The starting design was a 79-residue helical minibinder set against a largely helical patch of its target, a DUF1353 domain-containing protein from a marine sediment metagenome.

Target sequence: MSRTVIYSADPQLTWHAVSRAWELNEGFNVTWSGYKSTPIRFRVRAGFITDLASIPRVFRSIIPQVGRHIQPAITHDWAYESKTILTRAESDLLFLDGMRAVGVSWLRRRAMYAAVRAFGGTLWD

Starting sequence: MKEELLDKALFAYAFFAGIGEGREEAREVLERLARKFGLEEIFEFMDSFPERNRPEPEELRRRAREIFEEAKRRAEALR

Folding the sequences together gives this model.
Amino acid sequence: MSRTVIYSADPQLTWHAVSRAWELNEGFNVTWSGYKSTPIRFRVRAGFITDLASIPRVFRSIIPQVGRHIQPAITHDWAYESKTILTRAESDLLFLDGMRAVGVSWLRRRAMYAAVRAFGGTLWD
Amino acid sequence: MKEELLDKALFAYAFFAGIGEGREEAREVLERLARKFGLEEIFEFMDSFPERNRPEPEELRRRAREIFEEAKRRAEALR
């Protein structure tokens, strides 16, 4: 069974210039299938504030800041902050699978996956 | 094995391009792997990461250098 990710909606974001962070105006559900015997489902809630800090700066520019390509990054930052639903390794794997789901090229998504695997221990703690 | 080595080289290229140092060294390693494995899409990947000056903390730079040096050694060992 192949792993798949479904995001229930495109993100709606507001930029906050003073805090230099995005606010998620409306939440979205994440369904991750094929990783465990039962799909993992959770919601990234409305009002979540993120600057995508779980992803190194040099990689943030290649993730579109608006539209459906940013859900994997938002989800990754959410998972790193919450820590209650997924382990770090699971959050990073979900990031890889999510990037595939939204059409990030395989070389780009592997580079970014390698980055969060290499650096995420520092960021997770 | 070849995917893990490629992943490290891809990461190193993007990281060094982003911080504005070491990109050419990382390019040589990545191009060597691309020729060995026949990966034409590598050139589009490299175009996605133009050289920039986005500094990263020293710890991340040190970790990236370690990953790159391992990839370089393994790439040089290939025939």

Helix 1 of the binder laid L6, L10, F11, A14 and F15 across a hydrophobic surface that included the target's V58, F59, W106, L107, A111 and F119. Binder helix 3 met the target around L107, the following loop ran along target residues R57 to I62, and helix 4 rested on the target's F119. All structures and changes in binding described here came from prediction, not measurement.

The first candidate carried E41L, at a helix 3 glutamate that only grazed the target's W106 and L107. It ranked far worse than the starting design, and the binder could not be placed reliably. Such light contact did not explain the loss, and the starting design remained the parent sequence, the best so far and the basis for further mutations.

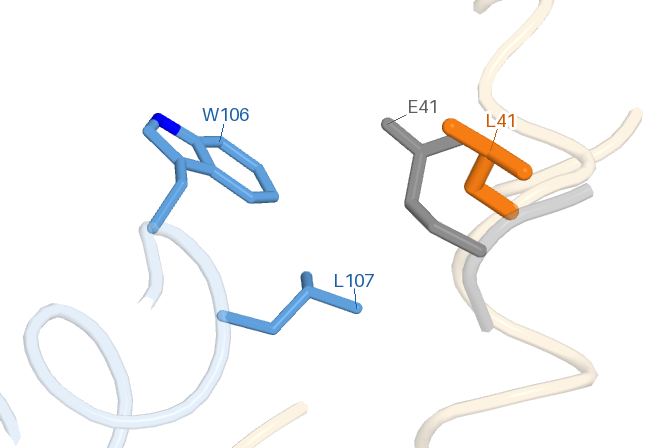
E41L beside target W106 and L107, with the old side chain in gray, the new one in orange and target residues in blue. The close-ups each come from a single predicted structure, whose polar contacts are dashed; the description keeps to bonds found in a majority of the models.

The next candidate combined L10V, R54L and L60F. Binder L10 had rested on the target's L107 and A111, R54 had hydrogen-bonded to target S61, and L60 had leaned on target F119. The set was predicted to be advantageous and became the parent sequence. V10 kept target A111, L54 settled on target V58, and F60 spanned target F119 and L123. Broader hydrophobic coverage may have helped, although no single mutation could be credited.

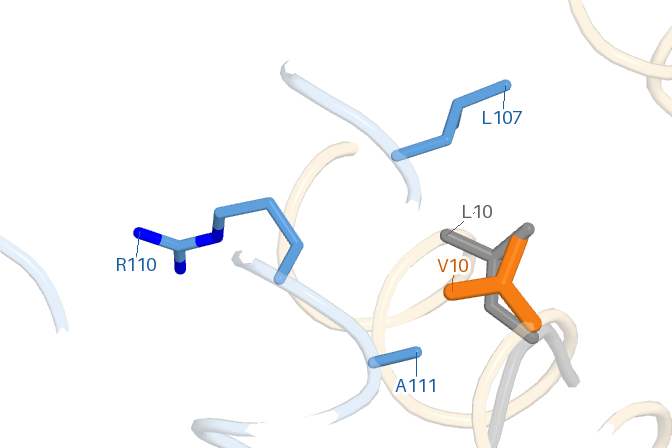
L10V with target L107, R110 and A111.

E40S and F43Y changed two helix 3 residues that had no lasting contact with the target. This candidate ranked better, and both mutations were carried forward. Neither new side chain engaged the target, but binder F15 recovered a contact with target V58 that had lapsed in the previous step. Any benefit was presumably indirect.

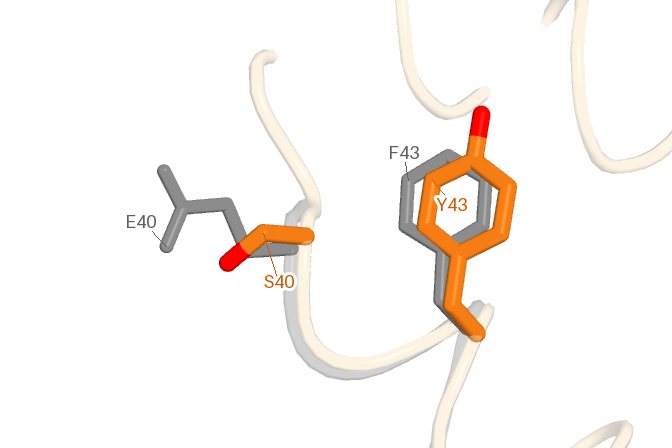
E40S and F43Y, with no target residue near enough to show.

In helix 4, A64D replaced an alanine that lay just within reach of the target's F119. It was predicted to impair binding severely, and no dependable pose emerged. A larger, charged group was probably hard to accommodate beside that aromatic ring.

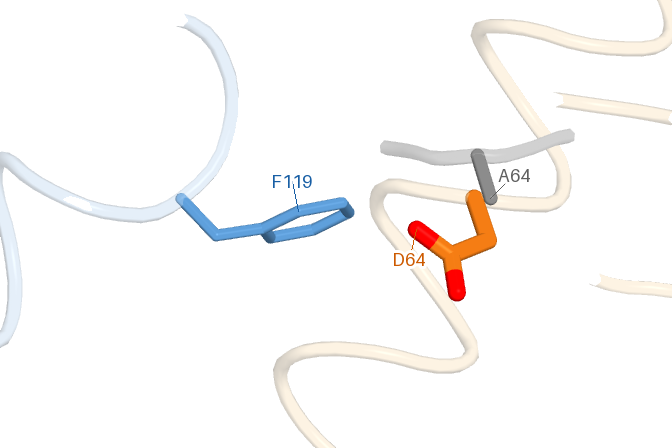
A64D next to target F119.

F11E altered the helix 1 phenylalanine that sat among the target's F59, A114, A115 and F119. The candidate ranked far below the parent sequence and had no convincing bound arrangement. Glutamate would both leave this nonpolar hollow poorly filled and bury a charge in it, a likely reason for the drop.

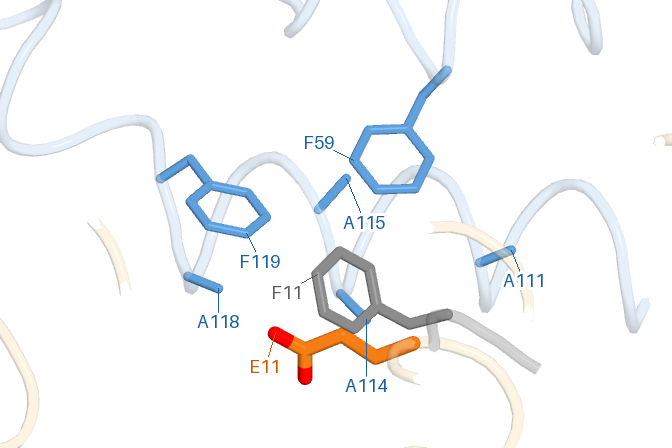
F11E among target F59, A111, A114, A115, A118 and F119.

Binder D7, which lay against the target's R110 and formed a salt bridge with it, was changed by D7R. The mutation was predicted to be highly damaging, leaving the binder's placement uncertain. Repulsion between the new arginine and target R110 was a plausible cause.

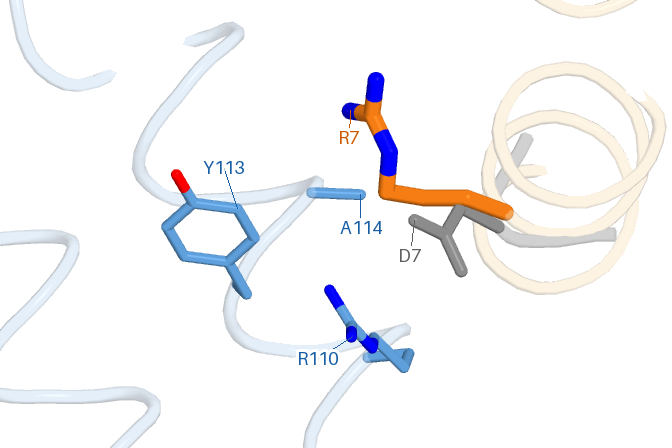
D7R with target R110, Y113 and A114.

F45S and F49V were tried together. Binder F45 had covered the target's L107, R108 and A111, while F49 had pressed on target F59 and I62. The pair ranked far worse. S45 retained only target L107, V49 merely brushed that same residue, and binder S48 lost a hydrogen bond to target R108. The smaller side chains probably left too much hydrophobic surface uncovered, though their separate effects were unknown.

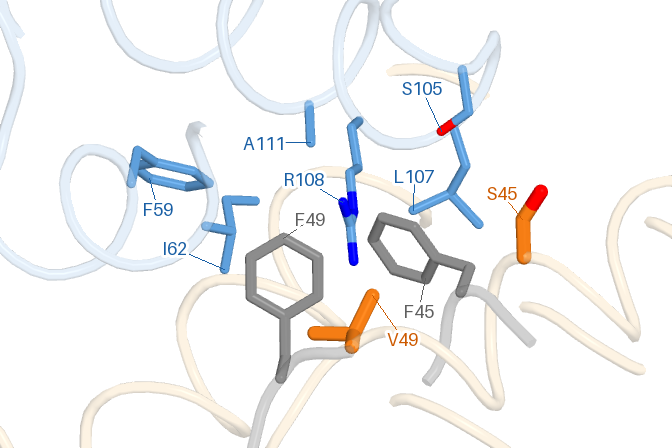
F45S and F49V with target F59, I62, L107, R108 and A111.

Another candidate joined F49K, L54M and A64R. In the parent sequence, F49 touched target F59 and I62, L54 touched target V58, and A64 skimmed target F119. Predicted binding was greatly impaired, and no trustworthy pose was found. Placing long, positively charged side chains by nonpolar surfaces may have been responsible, but the mutations were not separated.

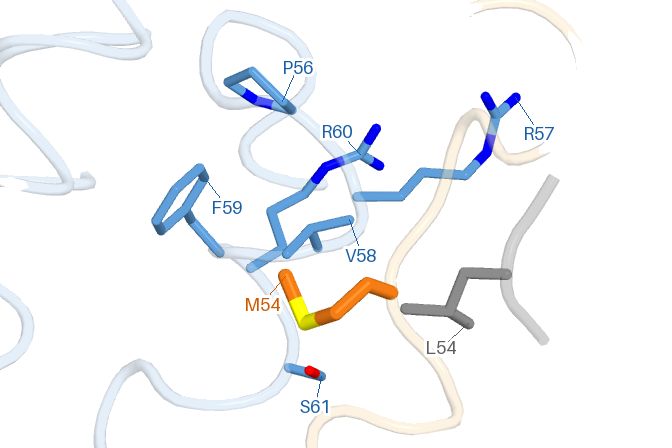
L54M, with the variant laid onto the earlier design's pose, beside target residues P56 to S61.

E56I was paired with F60L. The binder's loop residue E56 had lain against target R57 and V58 and hydrogen-bonded to their backbone, and F60 had contacted target F119 and L123. This candidate ranked worse. I56 hardly reached target V58, L60 kept only target F119, and binder P55 lost its backbone hydrogen bond to target R57. An isoleucine side chain cannot form hydrogen bonds, so a looser loop was one possible explanation.

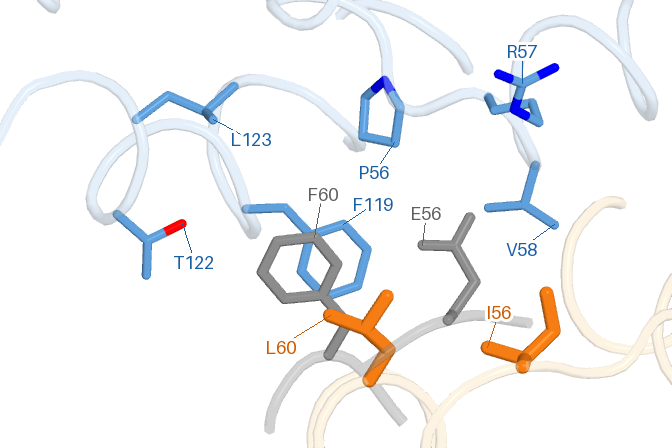
E56I and F60L with target R57, V58, F119 and L123.

L6I, F49L and E56D came next. Binder L6 had touched target W106 and L107, F49 had touched target F59 and I62, and E56 had held the backbone of target R57 and V58. Together they were predicted to be strongly damaging. I6 made only glancing contact with target L107, L49 kept target I62 alone, and D56 met target V58 without the hydrogen bonds. Each mutation preserved general chemical character, which suggested that shape and reach mattered at one or more of these sites.

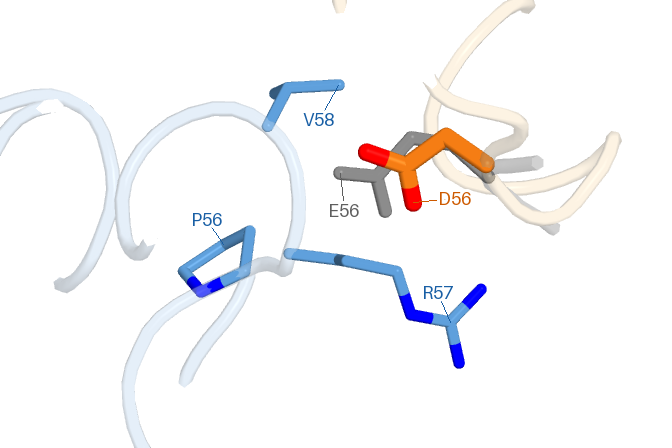
E56D beside target P56, R57 and V58.

R32L and F60E changed a helix 2 arginine with no persistent target contact and the phenylalanine lying on target F119 and L123. The pair was predicted to be tolerated, ranking about level with the parent sequence, which was retained. E60 still rested on target F119, while binder E56 exchanged its backbone hydrogen bonds for a salt bridge with target R57. An aromatic ring at binder position 60 thus seemed dispensable, at least in this combination.

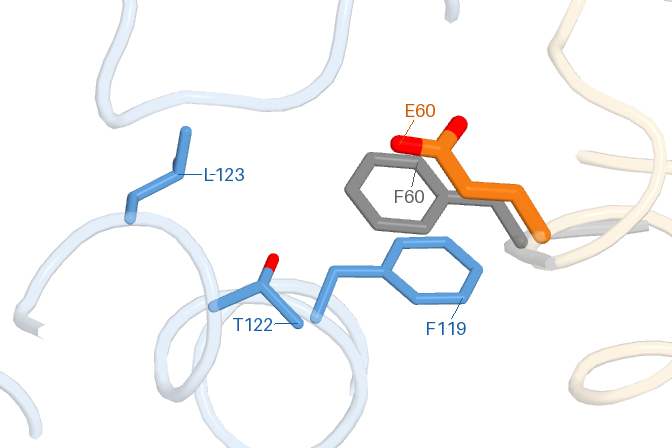
F60E with target F119, T122 and L123.

The following candidate contained G18A, F49L and R52N. Binder G18 had scarcely met target V58, F49 had sat on target F59 and I62, and R52 had hydrogen-bonded to target S61. It ranked far worse, and the binder shifted on the target. A18 gained firmer contact with target V58, but L49 only skimmed target I62 and R108, and N52 disengaged. Crowding by the added methyl group or weaker loop contacts could each have contributed.

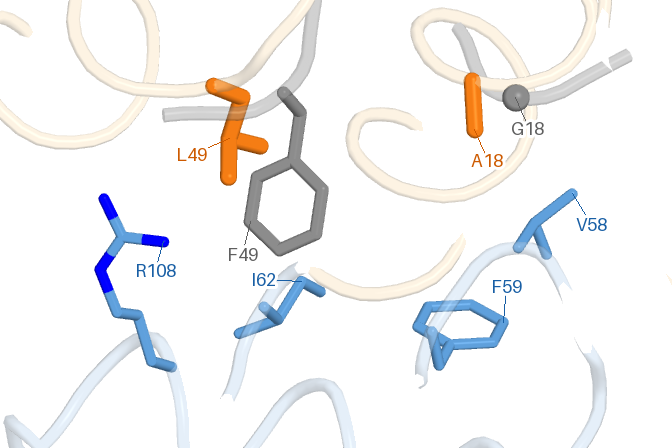
F49L and G18A with target V58, F59, I62 and R108.

E56M and P57N altered neighbours in the binder's loop, the glutamate bonded to the backbone of target R57 and V58 and a proline in faint contact with target R57. They were predicted to impair binding greatly. Neither new residue stayed in contact with the target. Losing the hydrogen bonds along with proline's rigidity may have unsettled this stretch.

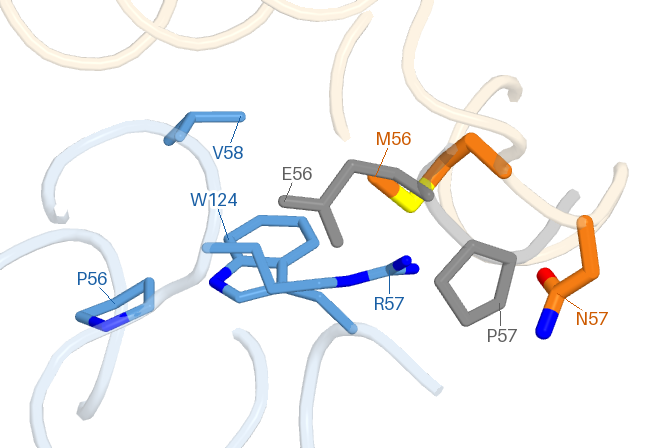
E56M and P57N near target P56, R57, V58 and W124.

R52D reversed the charge of the binder arginine that hydrogen-bonded to target S61. The candidate ranked worse, and D52 made no lasting contact with the target. Like the earlier asparagine, aspartate was probably too short to span the gap.

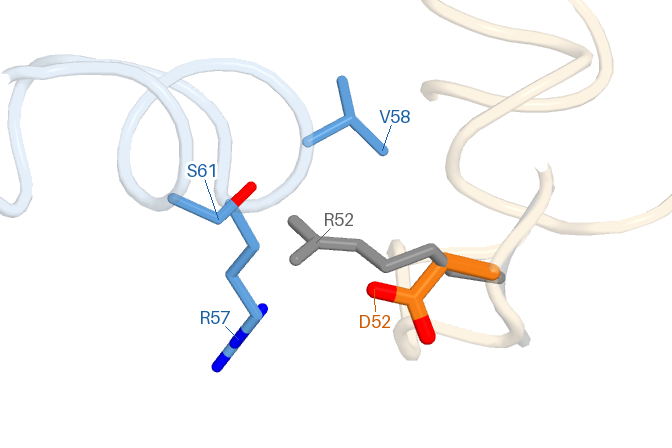
R52D with target R57, V58 and S61.

A64N put a neutral amide in place of the binder alanine at the edge of target F119. The prediction was that it would be very damaging. N64 still only grazed target F119, and binder F15 lost contact with target V58. These small changes explained little, but since aspartate and arginine had also appeared in much poorer candidates, the position seemed to need a small or nonpolar residue.

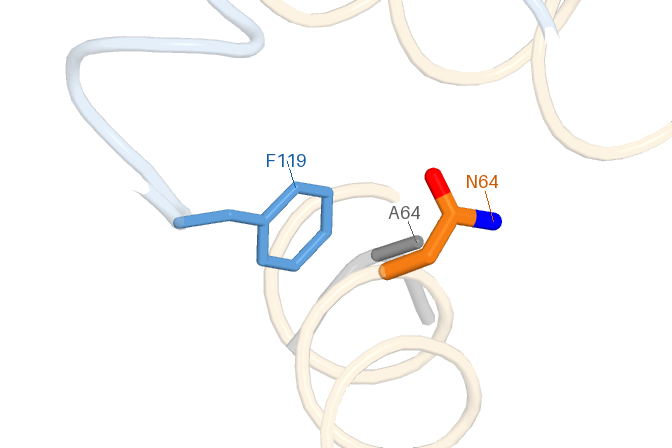
A64N beside target F119.

In helix 1, F15M replaced a ring that bridged the target's V58 and F119. It was predicted to impair binding. M15 kept both contacts and even reached target F59, so lost contacts did not account for the result. A flat, rigid ring may simply have fitted better than a flexible chain.

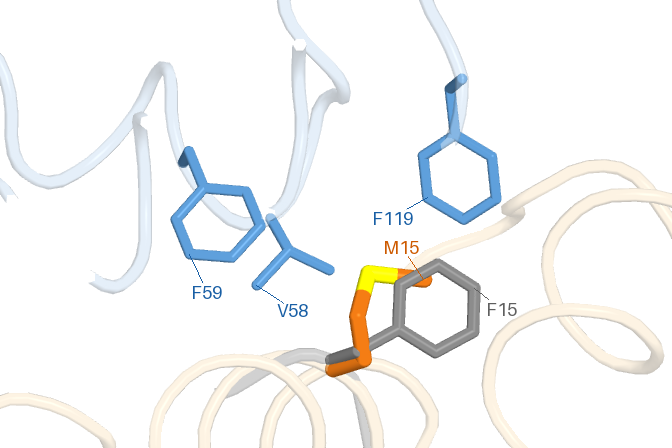
F15M with target V58, F59 and F119.

I42E and E59L changed a binder isoleucine lightly touching target L107 and a binder glutamate hydrogen-bonded to target T122. This candidate ranked much worse than the parent sequence. Neither replacement engaged the target, and packing was rearranged elsewhere, with binder F15 leaving target F119 and binder F45 leaving target R108. The missing hydrogen bond, or a new charge disturbing helix 3, could have been the cause.

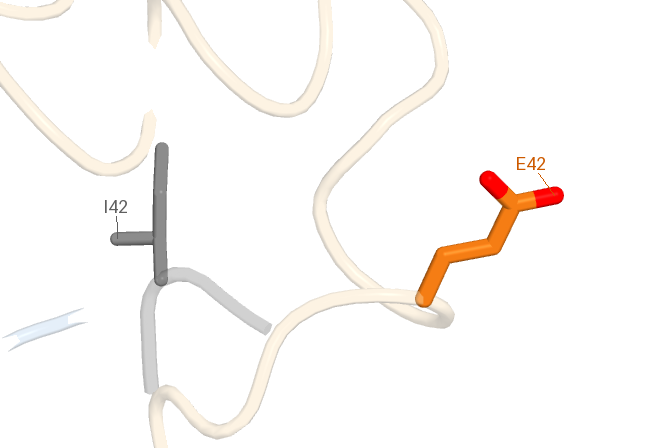
I42E, with the old binder laid onto the new pose and no target residue close enough to show.

D7Q changed the binder aspartate that formed the salt bridge with target R110. It was predicted to improve binding and was adopted into the parent sequence. Q7 hydrogen-bonded to target R110 and lay against both it and target A114, while binder E3 gained contact with target W106. The longer, neutral side chain apparently kept a polar link and added packing, without the repulsion expected of arginine.

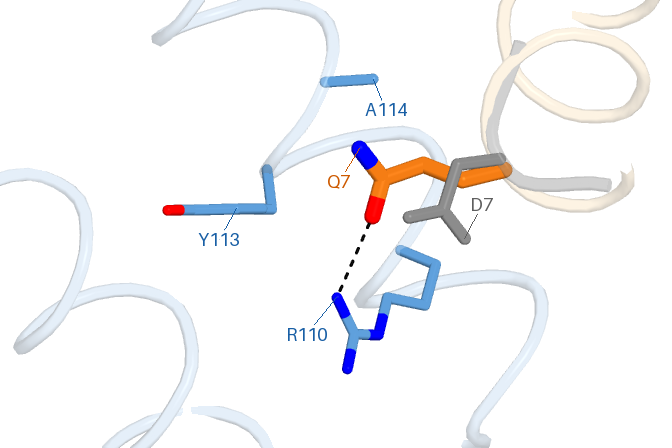
D7Q with target R110, Y113 and A114.

F15L was made on this new parent sequence, at the phenylalanine lying across target V58 and F119. It ranked far worse, and no reliable complex was obtained. Taken with the methionine result, this suggested that hydrophobicity alone was insufficient here and that the ring's size or shape mattered.

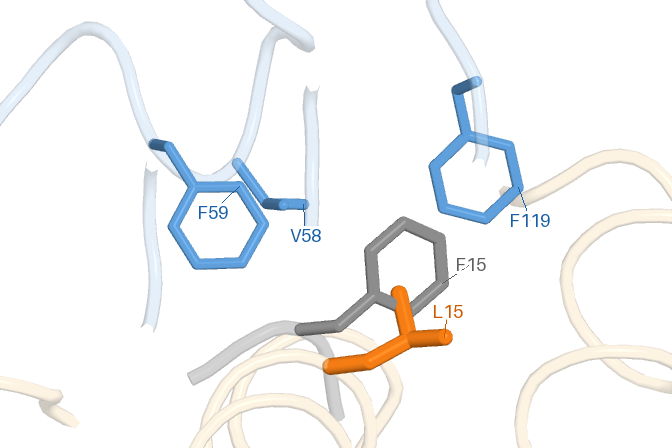
F15L with target V58, F59 and F119.

The best design overall was therefore the D7Q candidate, which also carried L10V, E40S, F43Y, R54L and L60F. It ranked far better than the starting design, and its interface was predicted with confidence.

Final sequence: MKEELLQKAVFAYAFFAGIGEGREEAREVLERLARKFGLSEIYEFMDSFPERNLPEPEEFRRRAREIFEEAKRRAEALR

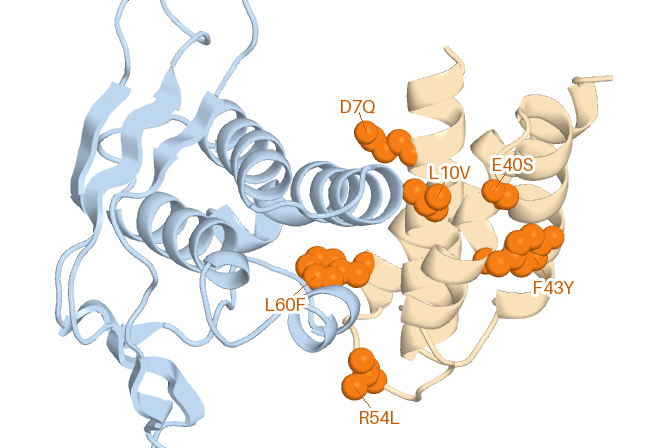
The whole final complex, with the target in pale blue, the binder in pale orange and side chains that differ from the start as orange spheres.

Against this target, the predictions favored an aromatic core on the binder: F11 in the hollow formed by target F59, A114, A115 and F119, and F15 across target V58 and F119. Binder F45 and F49 extended that core toward target L107 and I62, though they were changed only alongside other mutations. Around it, the preferred polar residues had enough reach to form hydrogen bonds, namely binder Q7 to target R110, R52 to target S61 and, on evidence from combined mutations, E56 to the backbone of target R57 and V58 and E59 to target T122. Binder V10, L54 and F60 were favored as a group, with position 60 appearing the most open to a change of chemistry. The predictions argued against a charge at binder position 11, arginine at 7, aliphatic replacements at 15, leucine at 41, shortened loop side chains, and larger polar residues in place of A64.